Student: The target is the phage regulatory protein CII (CP76) from Pseudomonas: MEHIENAVHETVLDAGAKKLAPMIGLSHTALLQRTNPKNDDHKLTLAQFFLINLHSKDQRSLRALAAELGYELAPIQKASKATPMAALMETLRDSASTTQVAMDALADSVLTAQEKRDIETAVAKEMRSLQEFLNAIKSSAGLQQVG

The starting antibody Fv, numbered sequentially along each chain, is: VH: QVQLTESGPGLVAPSQSLSITCTVSGFSLTTRAVHWVRQPPGKGLEWLVVIKTKGDTEYNSALKSRLSISKDNSKSQVFLKMNSLQTDDTAMYYCARGAHLDYWGQGTTLTVSS VL: DIELTQSPATLSVTPGDSVSLSCRASQSINNYLHWYQQKSHESPRLLIKYADTLESGIPSRFSGSGSGTDFTLSINSVETEDFGMYFCQQYIDEPWTFGGGTKLEIK

Predicted starting complex, target first:
Amino acid sequence: MEHIENAVHETVLDAGAKKLAPMIGLSHTALLQRTNPKNDDHKLTLAQFFLINLHSKDQRSLRALAAELGYELAPIQKASKATPMAALMETLRDSASTTQVAMDALADSVLTAQEKRDIETAVAKEMRSLQEFLNAIKSSAGLQQVG
Amino acid sequence: QVQLTESGPGLVAPSQSLSITCTVSGFSLTTRAVHWVRQPPGKGLEWLVVIKTKGDTEYNSALKSRLSISKDNSKSQVFLKMNSLQTDDTAMYYCARGAHLDYWGQGTTLTVSS
Amino acid sequence: DIELTQSPATLSVTPGDSVSLSCRASQSINNYLHWYQQKSHESPRLLIKYADTLESGIPSRFSGSGSGTDFTLSINSVETEDFGMYFCQQYIDEPWTFGGGTKLEIK
């Protein structure tokens, strides 16, 4: 809980409590008090938490909430106009890249911190392209196979 | 790794204007505010200005008429300008990140001398 | 503007001593107080946020206390690397302001 509360307060300070408060329906002072992690009488409502995330465009607190519950955030994909075949080809490229990065890193006697980050980056990219392929399949209007 | 790096002119004549750039990496200017703080030689810290994630700004009351701040989110740069420099503006100028100033640049020295 | 007054201006101690540094605000700042350390020729380093919450990576010999207008930074058993300047800073209202600092030096 403290990690989530810290993230909310940091978001409010970084976005600017004076500008953010009227968008949430609170006074400047009320917003600061309700988001203070050391205030045992926190009265931030679920709606206010949502509006803070919405208007700040900063998802730190939502990410902290998800992490506390054992989840990660993934953005909802906007409608993609990539064809299923184009999206599939991208997954193949990303899979090959992940394989190459992993093979190069694991050939060494020691897996460095940089090599771990390189693998993580490649895997994340592959996961995104797999999701894009899935989205392209779900949004397709039904492919007709002739022949 | 979060990193902030200041760059500025070093030596400026009185009555001229200062322009200092803070270049950041490891975080986005759309999710973290950036503050400017200065420290005259042998003296304490003085908060100057913040540019917030949505672009609004707040200034040190005594310096407001001479300060302006802007940023370019795509270049990860924050720009500080100060007009009508005087010798007592001689200081180390730092940029620092976010609500807690948890990361600071190395600072850049400004000397205002004729 | 909210004024922060730090005392003493200089504190001379022997390594191993325990010390307390004072910061007083001209009006209530609740718990919106940072403490920073600045060693010679270095940038400030965040030690404490919310008056009493130790920043990650800061040794446990540092602690903060207080709320409202009176605040204290405590260092239990000062080490040689602790000598330098210590600043408090309020962040309840803009413009943000720093105290004048306390120099911790070897006796």

Tutor: Every structure and every effect on binding here is a computer prediction, not a measurement.

Student: With H: and L: marking the antibody's heavy and light chains, and target residues unprefixed, what do H:R32Y and H:H100N do together?

Tutor: The design ranks about level with the start, which remains the running best. In CDR-H1, tyrosine keeps the packing against R60 without placing a second positive charge beside it. In CDR-H3, asparagine hydrogen-bonds to E10 and packs against it, as histidine does. Both roles survive, which may explain the tie.

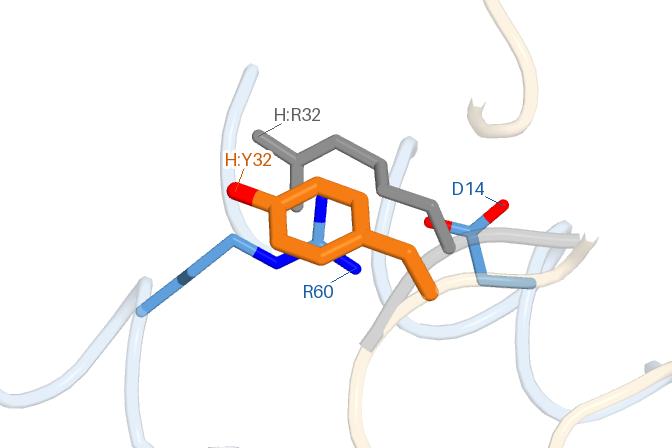
H:R32Y near D14 and R60, with the old side chain gray, the new one orange and target residues blue. Here and below, any dashes link polar atoms that lie close in one sampled model; the description keeps to bonds found in a majority of the models.

Student: What about L:T53S in CDR-L2?

Tutor: Affinity is expected to stay about the same, so it is not kept. Threonine hydrogen-bonds to K38, whereas serine only grazes E2. That bond appears dispensable.

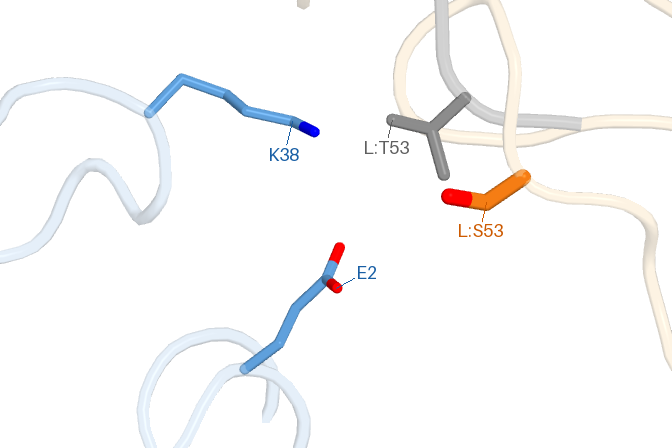
L:T53S with target residues E2 and K38.

Student: And H:R32W?

Tutor: This ranks worse than the start and is dropped. Arginine packs against R60 despite their like charges, but the tryptophan design has no reliable predicted placement. Since tyrosine is tolerated in the earlier pair, the larger double ring may be the difficulty.

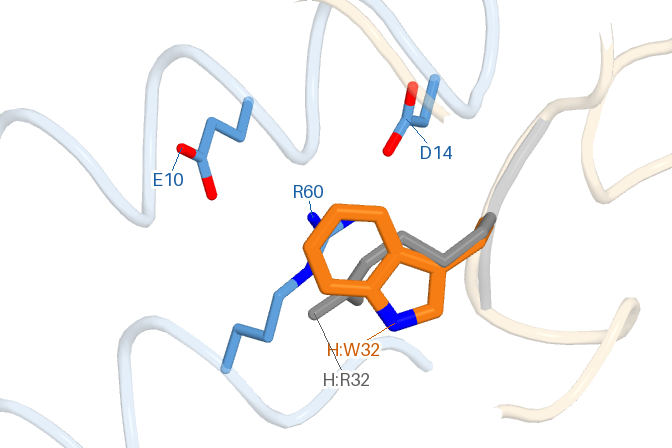
H:R32W beside E10, D14 and R60.

Student: How does L:Y50Q fare?

Tutor: It leaves the ranking essentially unchanged, and the start stays. This CDR-L2 tyrosine hydrogen-bonds to H9 and lies against H9, P37 and K38. Glutamine keeps the K38 contact and bonds to N36 instead, perhaps compensating for the lost ring.

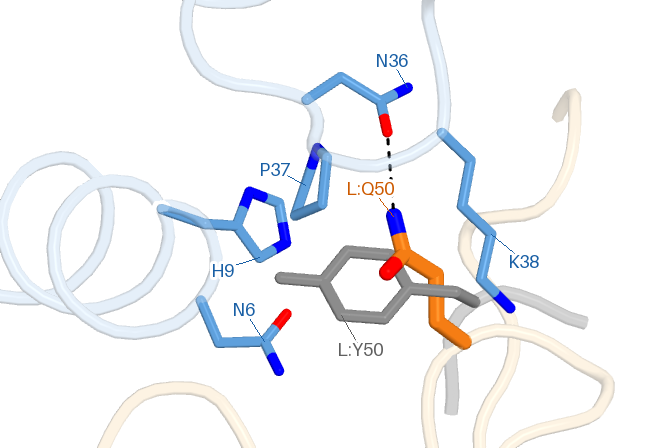
L:Y50Q among N6, H9, N36, P37 and K38.

Student: What happens with L:Y32F in CDR-L1?

Tutor: It is expected to enhance affinity, and becomes the running best. Tyrosine packs against H9 and hydrogen-bonds to N36 and the L32 backbone. Phenylalanine gives up those bonds but packs against H9, L32, Q33 and N36, suggesting that a plain ring settles better here without the hydroxyl. Nearby, L:Y91 gains a hydrogen bond to H9, the L:I92 backbone gains one to H28, and L:Y50 switches its bond from H9 to N6.

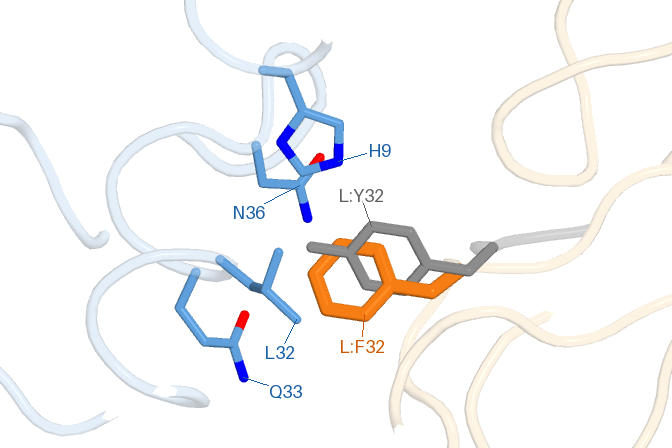
L:Y32F with H9, L32, Q33 and N36.

Student: What if H:D56N and L:N30F are added?

Tutor: The pair ranks better, and both are carried forward. In CDR-H2, asparagine gives up aspartate's salt bridge to K19 but still packs there, and its amide can donate a hydrogen bond, which it does to the A15 backbone. In CDR-L1, phenylalanine replaces a hydrogen bond to Q33 with packing. H:K54 also now touches K19 and lies near the like-charged K57. Either substitution could supply the gain.

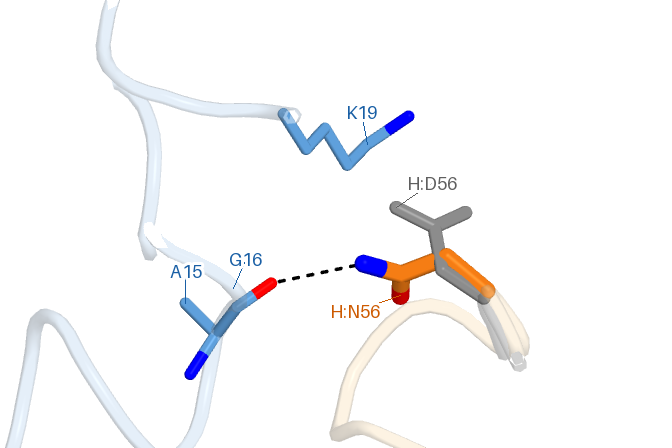
H:D56N near A15, G16 and K19.

Student: How about H:N56T with L:D93Y?

Tutor: A large reduction in affinity is expected, so neither stays. Threonine loses the A15 backbone bond and only brushes A15 and K19. In CDR-L3, tyrosine loses aspartate's salt bridge to K18 and makes just glancing contact with H28 and T29. H:E58 picks up a salt bridge to K18, apparently not enough to offset two weakened sites.

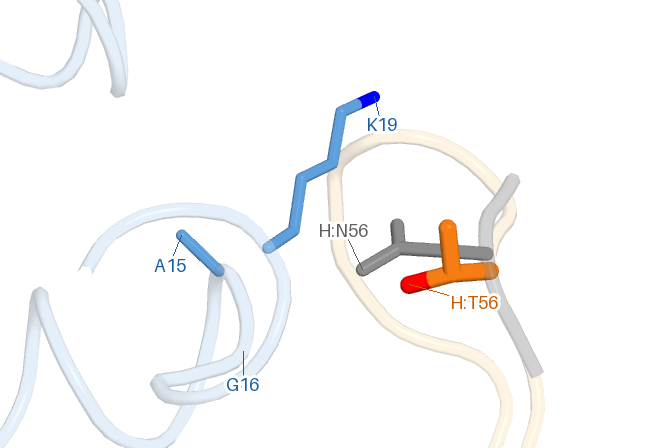
H:N56T alongside A15, G16 and K19.

Student: And H:T53M with H:E58V, both in CDR-H2?

Tutor: They rank far worse than the running best and are discarded. H:T53 sits against D14, their backbones hydrogen-bonded, while H:E58 only skims K18. Methionine might crowd that close approach, but the new complex is too uncertain to assign blame.

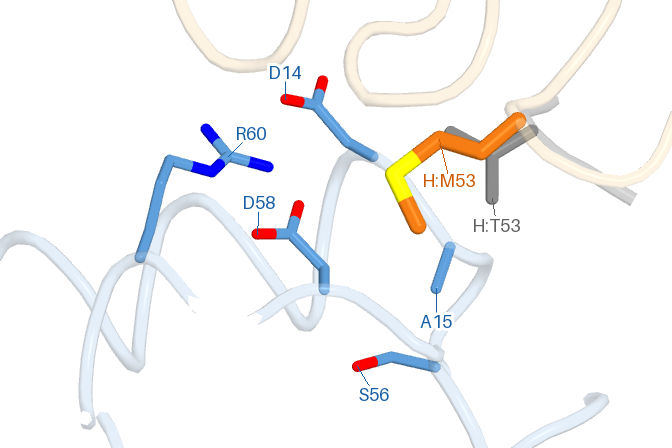
H:T53M with D14, A15, S56, D58 and R60.

Student: What comes of H:G98Y and L:D93R?

Tutor: Affinity is expected to fall sharply, and the running best stands. No dependable structure emerges, so the reasons are inferences. The CDR-H3 glycine just reaches D14 and may leave no room for a ring, while arginine puts a positive charge where aspartate pairs with K18.

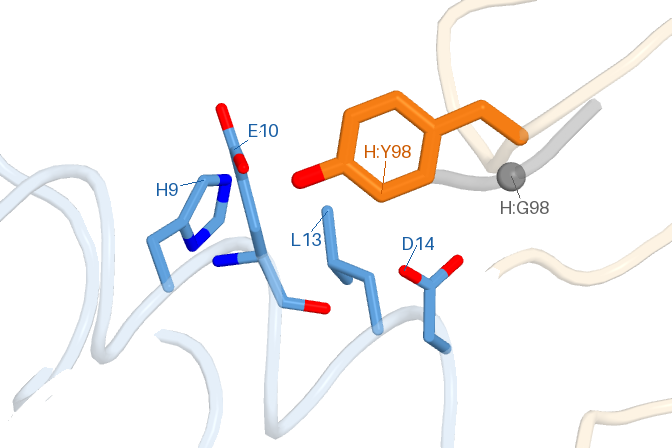
H:G98Y near H9, E10, L13 and D14.

Student: Suppose L:D93R comes with L:I92P instead?

Tutor: That also ranks far worse and is set aside, with its placement unresolved. Proline lacks a backbone NH and restricts the loop, which could disrupt the L:I92 backbone bond to H28. Arginine again removes the acidic partner of K18. Every design replacing L:D93 fares badly, though each carries a second substitution.

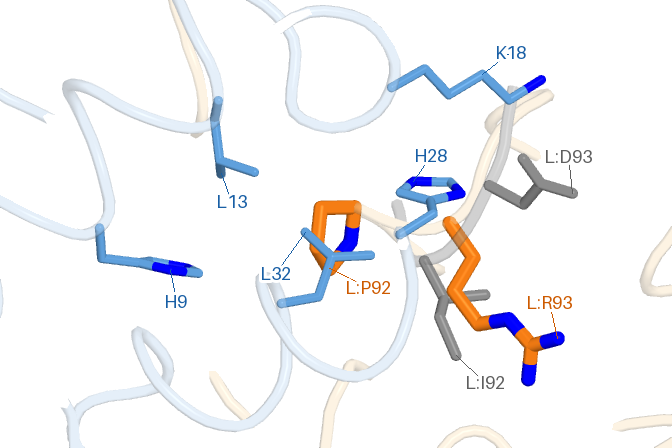
L:I92P and L:D93R with H9, L13, K18, H28 and L32.

Student: What do L:N31R and L:F32I do in CDR-L1?

Tutor: Together they are expected to reduce affinity greatly, so neither is kept. Arginine trades asparagine's hydrogen bond to N36 for one to the K38 backbone. Isoleucine retains only L32 from phenylalanine's packing, and L:Y91 loses its bond to H9. A branched side chain probably cannot cover what the flat ring does, although arginine may share the blame.

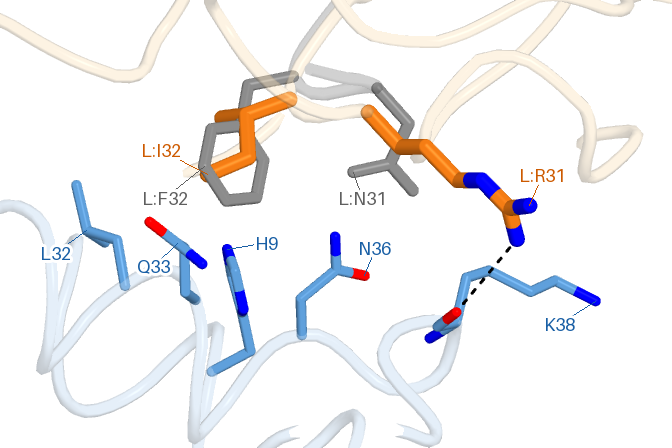
L:F32I and L:N31R among H9, L32, Q33, N36 and K38.

Student: And H:R32K together with L:Y91L?

Tutor: The design ranks far worse and is dropped. In the running best, H:R32 is modelled in salt bridges with E10 and D14, while L:Y91 in CDR-L3 bonds to H9 and packs against H9 and L13. The new contacts cannot be predicted reliably. Lysine keeps the charge but leucine loses both ring and hydroxyl, so I suspect leucine, though the pair cannot settle it.

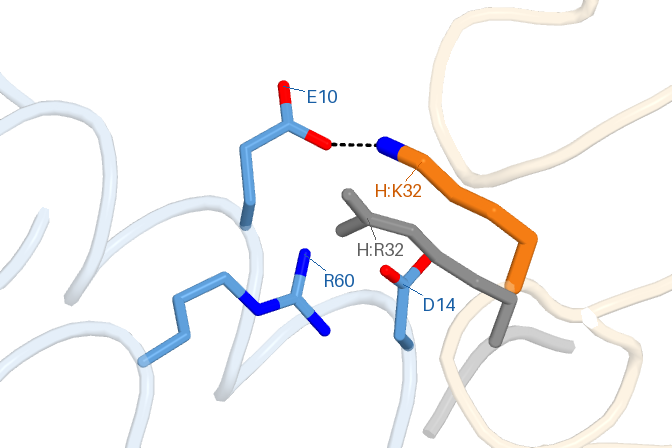
H:R32K beside E10, D14 and R60.

Student: What does H:K52R do in CDR-H2?

Tutor: No real change in affinity is expected, and lysine stays. Both side chains lie against A15 and G16. Arginine adds a hydrogen bond to the L13 backbone, without any evident benefit.

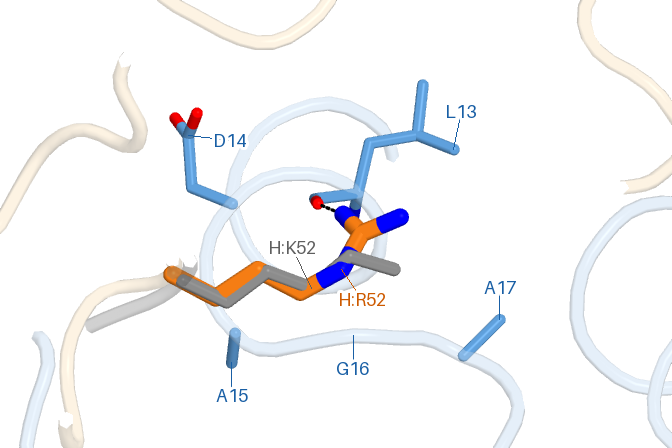
H:K52R with L13, D14, A15, G16 and A17.

Student: And L:F30Y?

Tutor: It ranks about the same, so phenylalanine remains. Either ring packs against Q33, and the added hydroxyl finds no partner on the target.

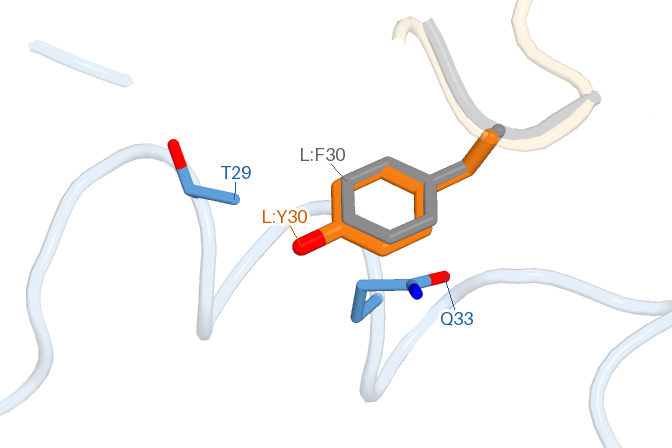
L:F30Y near T29 and Q33.

Student: How do H:K52Y and H:K54Q fare?

Tutor: This pair is expected to enhance affinity and gives the new running best. Tyrosine extends the packing on A15 and G16 to D14, and such small residues as alanine and glycine plausibly let a ring lie close. Glutamine gives up contact with K19, removes the positive charge near K57 and hydrogen-bonds to the H55 backbone. L:E94 also gains packing against K18. Broader contact and less repulsion could both contribute.

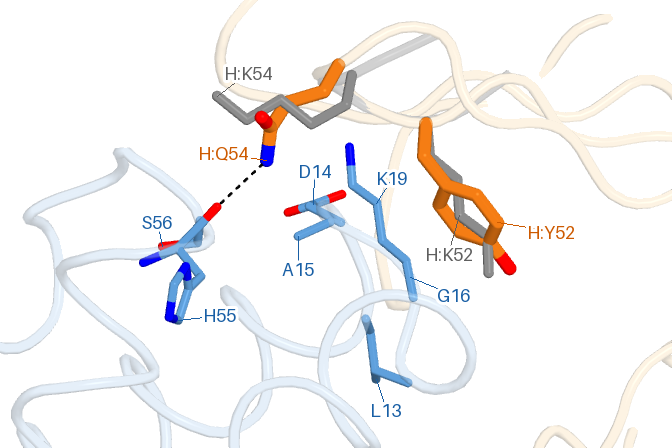
H:K52Y and H:K54Q with L13, D14, A15, G16, K19, H55 and S56.

Student: What about L:Y91R?

Tutor: It ranks worse, and tyrosine is retained. Arginine loses the bond to H9 and the packing against H9 and L13, merely grazing L32. L:Y50 also loses contact with P37 and K38, and L:I92 its bond to H28. This single substitution suggests that the ring suits the partly hydrophobic patch and helps hold neighbouring contacts in place.

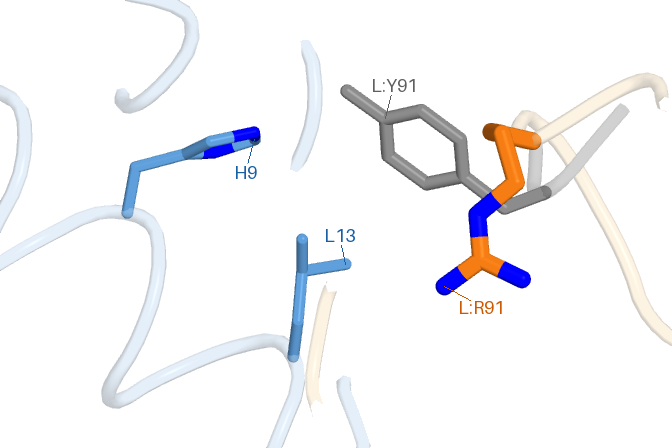
L:Y91R beside H9 and L13.

Student: And H:Y52L with L:N31V?

Tutor: Reduced affinity is expected, so the running best is unchanged. Leucine still packs against D14, A15 and G16, but valine cannot make asparagine's hydrogen bond and scarcely reaches N36. L:D93 also loses a hydrogen bond to H28. The lost polar contacts are a plausible cause, though leucine may also fit less well.

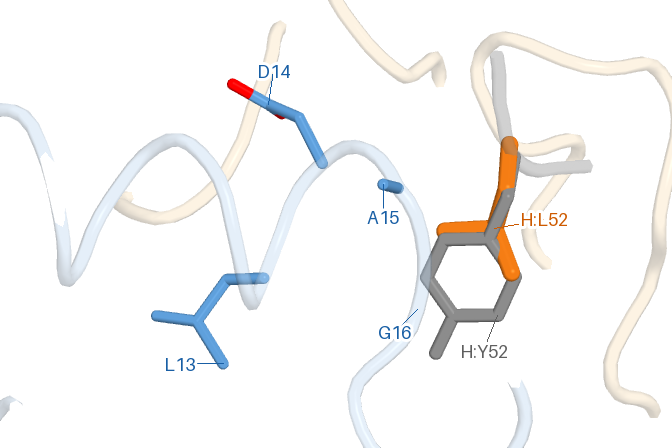
H:Y52L with L13, D14, A15 and G16.

Student: Which design is best overall?

Tutor: The one carrying H:K52Y, H:K54Q, H:D56N, L:N30F and L:Y32F. It ranks far better than the start, with moderate confidence in its predicted interface. Its sequence is: VH: QVQLTESGPGLVAPSQSLSITCTVSGFSLTTRAVHWVRQPPGKGLEWLVVIYTQGNTEYNSALKSRLSISKDNSKSQVFLKMNSLQTDDTAMYYCARGAHLDYWGQGTTLTVSS VL: DIELTQSPATLSVTPGDSVSLSCRASQSIFNFLHWYQQKSHESPRLLIKYADTLESGIPSRFSGSGSGTDFTLSINSVETEDFGMYFCQQYIDEPWTFGGGTKLEIK

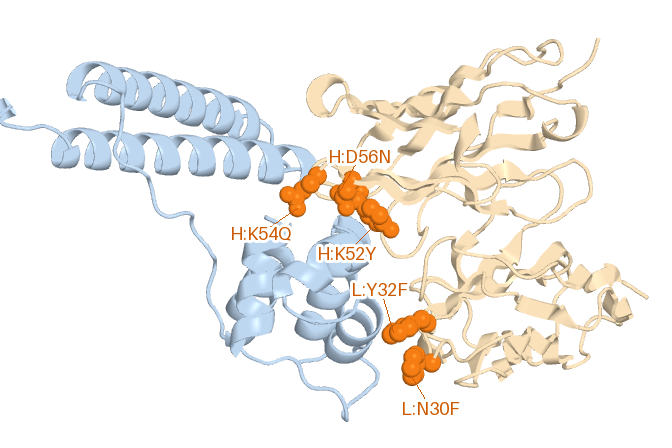
The final complex, with the target pale blue, the binder pale orange and side chains that differ from the start as orange spheres.

Student: So what does this target want from a binder?

Tutor: The predictions favor aromatic rings against its helices: phenylalanine at L:32 across H9, L32, Q33 and N36, and tyrosine at L:91 against H9 and L13. These have the clearest support, from single substitutions. Tyrosine at H:52 over D14, A15 and G16, and a ring at L:30 against Q33, each arrive in a favorable pair.

Around the rings, they favor neutral amides for hydrogen bonding: H:Q54 to the H55 backbone, H:N56 to the A15 backbone and L:N31 to N36. K18 is met by the acidic L:D93 and L:E94, and E10 by H:H100. D14 is held by backbone bonds from H:A33, H:T53 and H:A99, so small side chains look safest around it. L:50 and L:53 appear more forgiving.

The predictions argue against tryptophan at H:32 and arginine at L:91. On the less certain evidence of pairs, they also disfavor bulk at H:53 or H:98, proline at L:92, aliphatic replacements for the rings at L:32 and L:91, and losing the amides at L:31 and H:56 or the negative charge facing K18.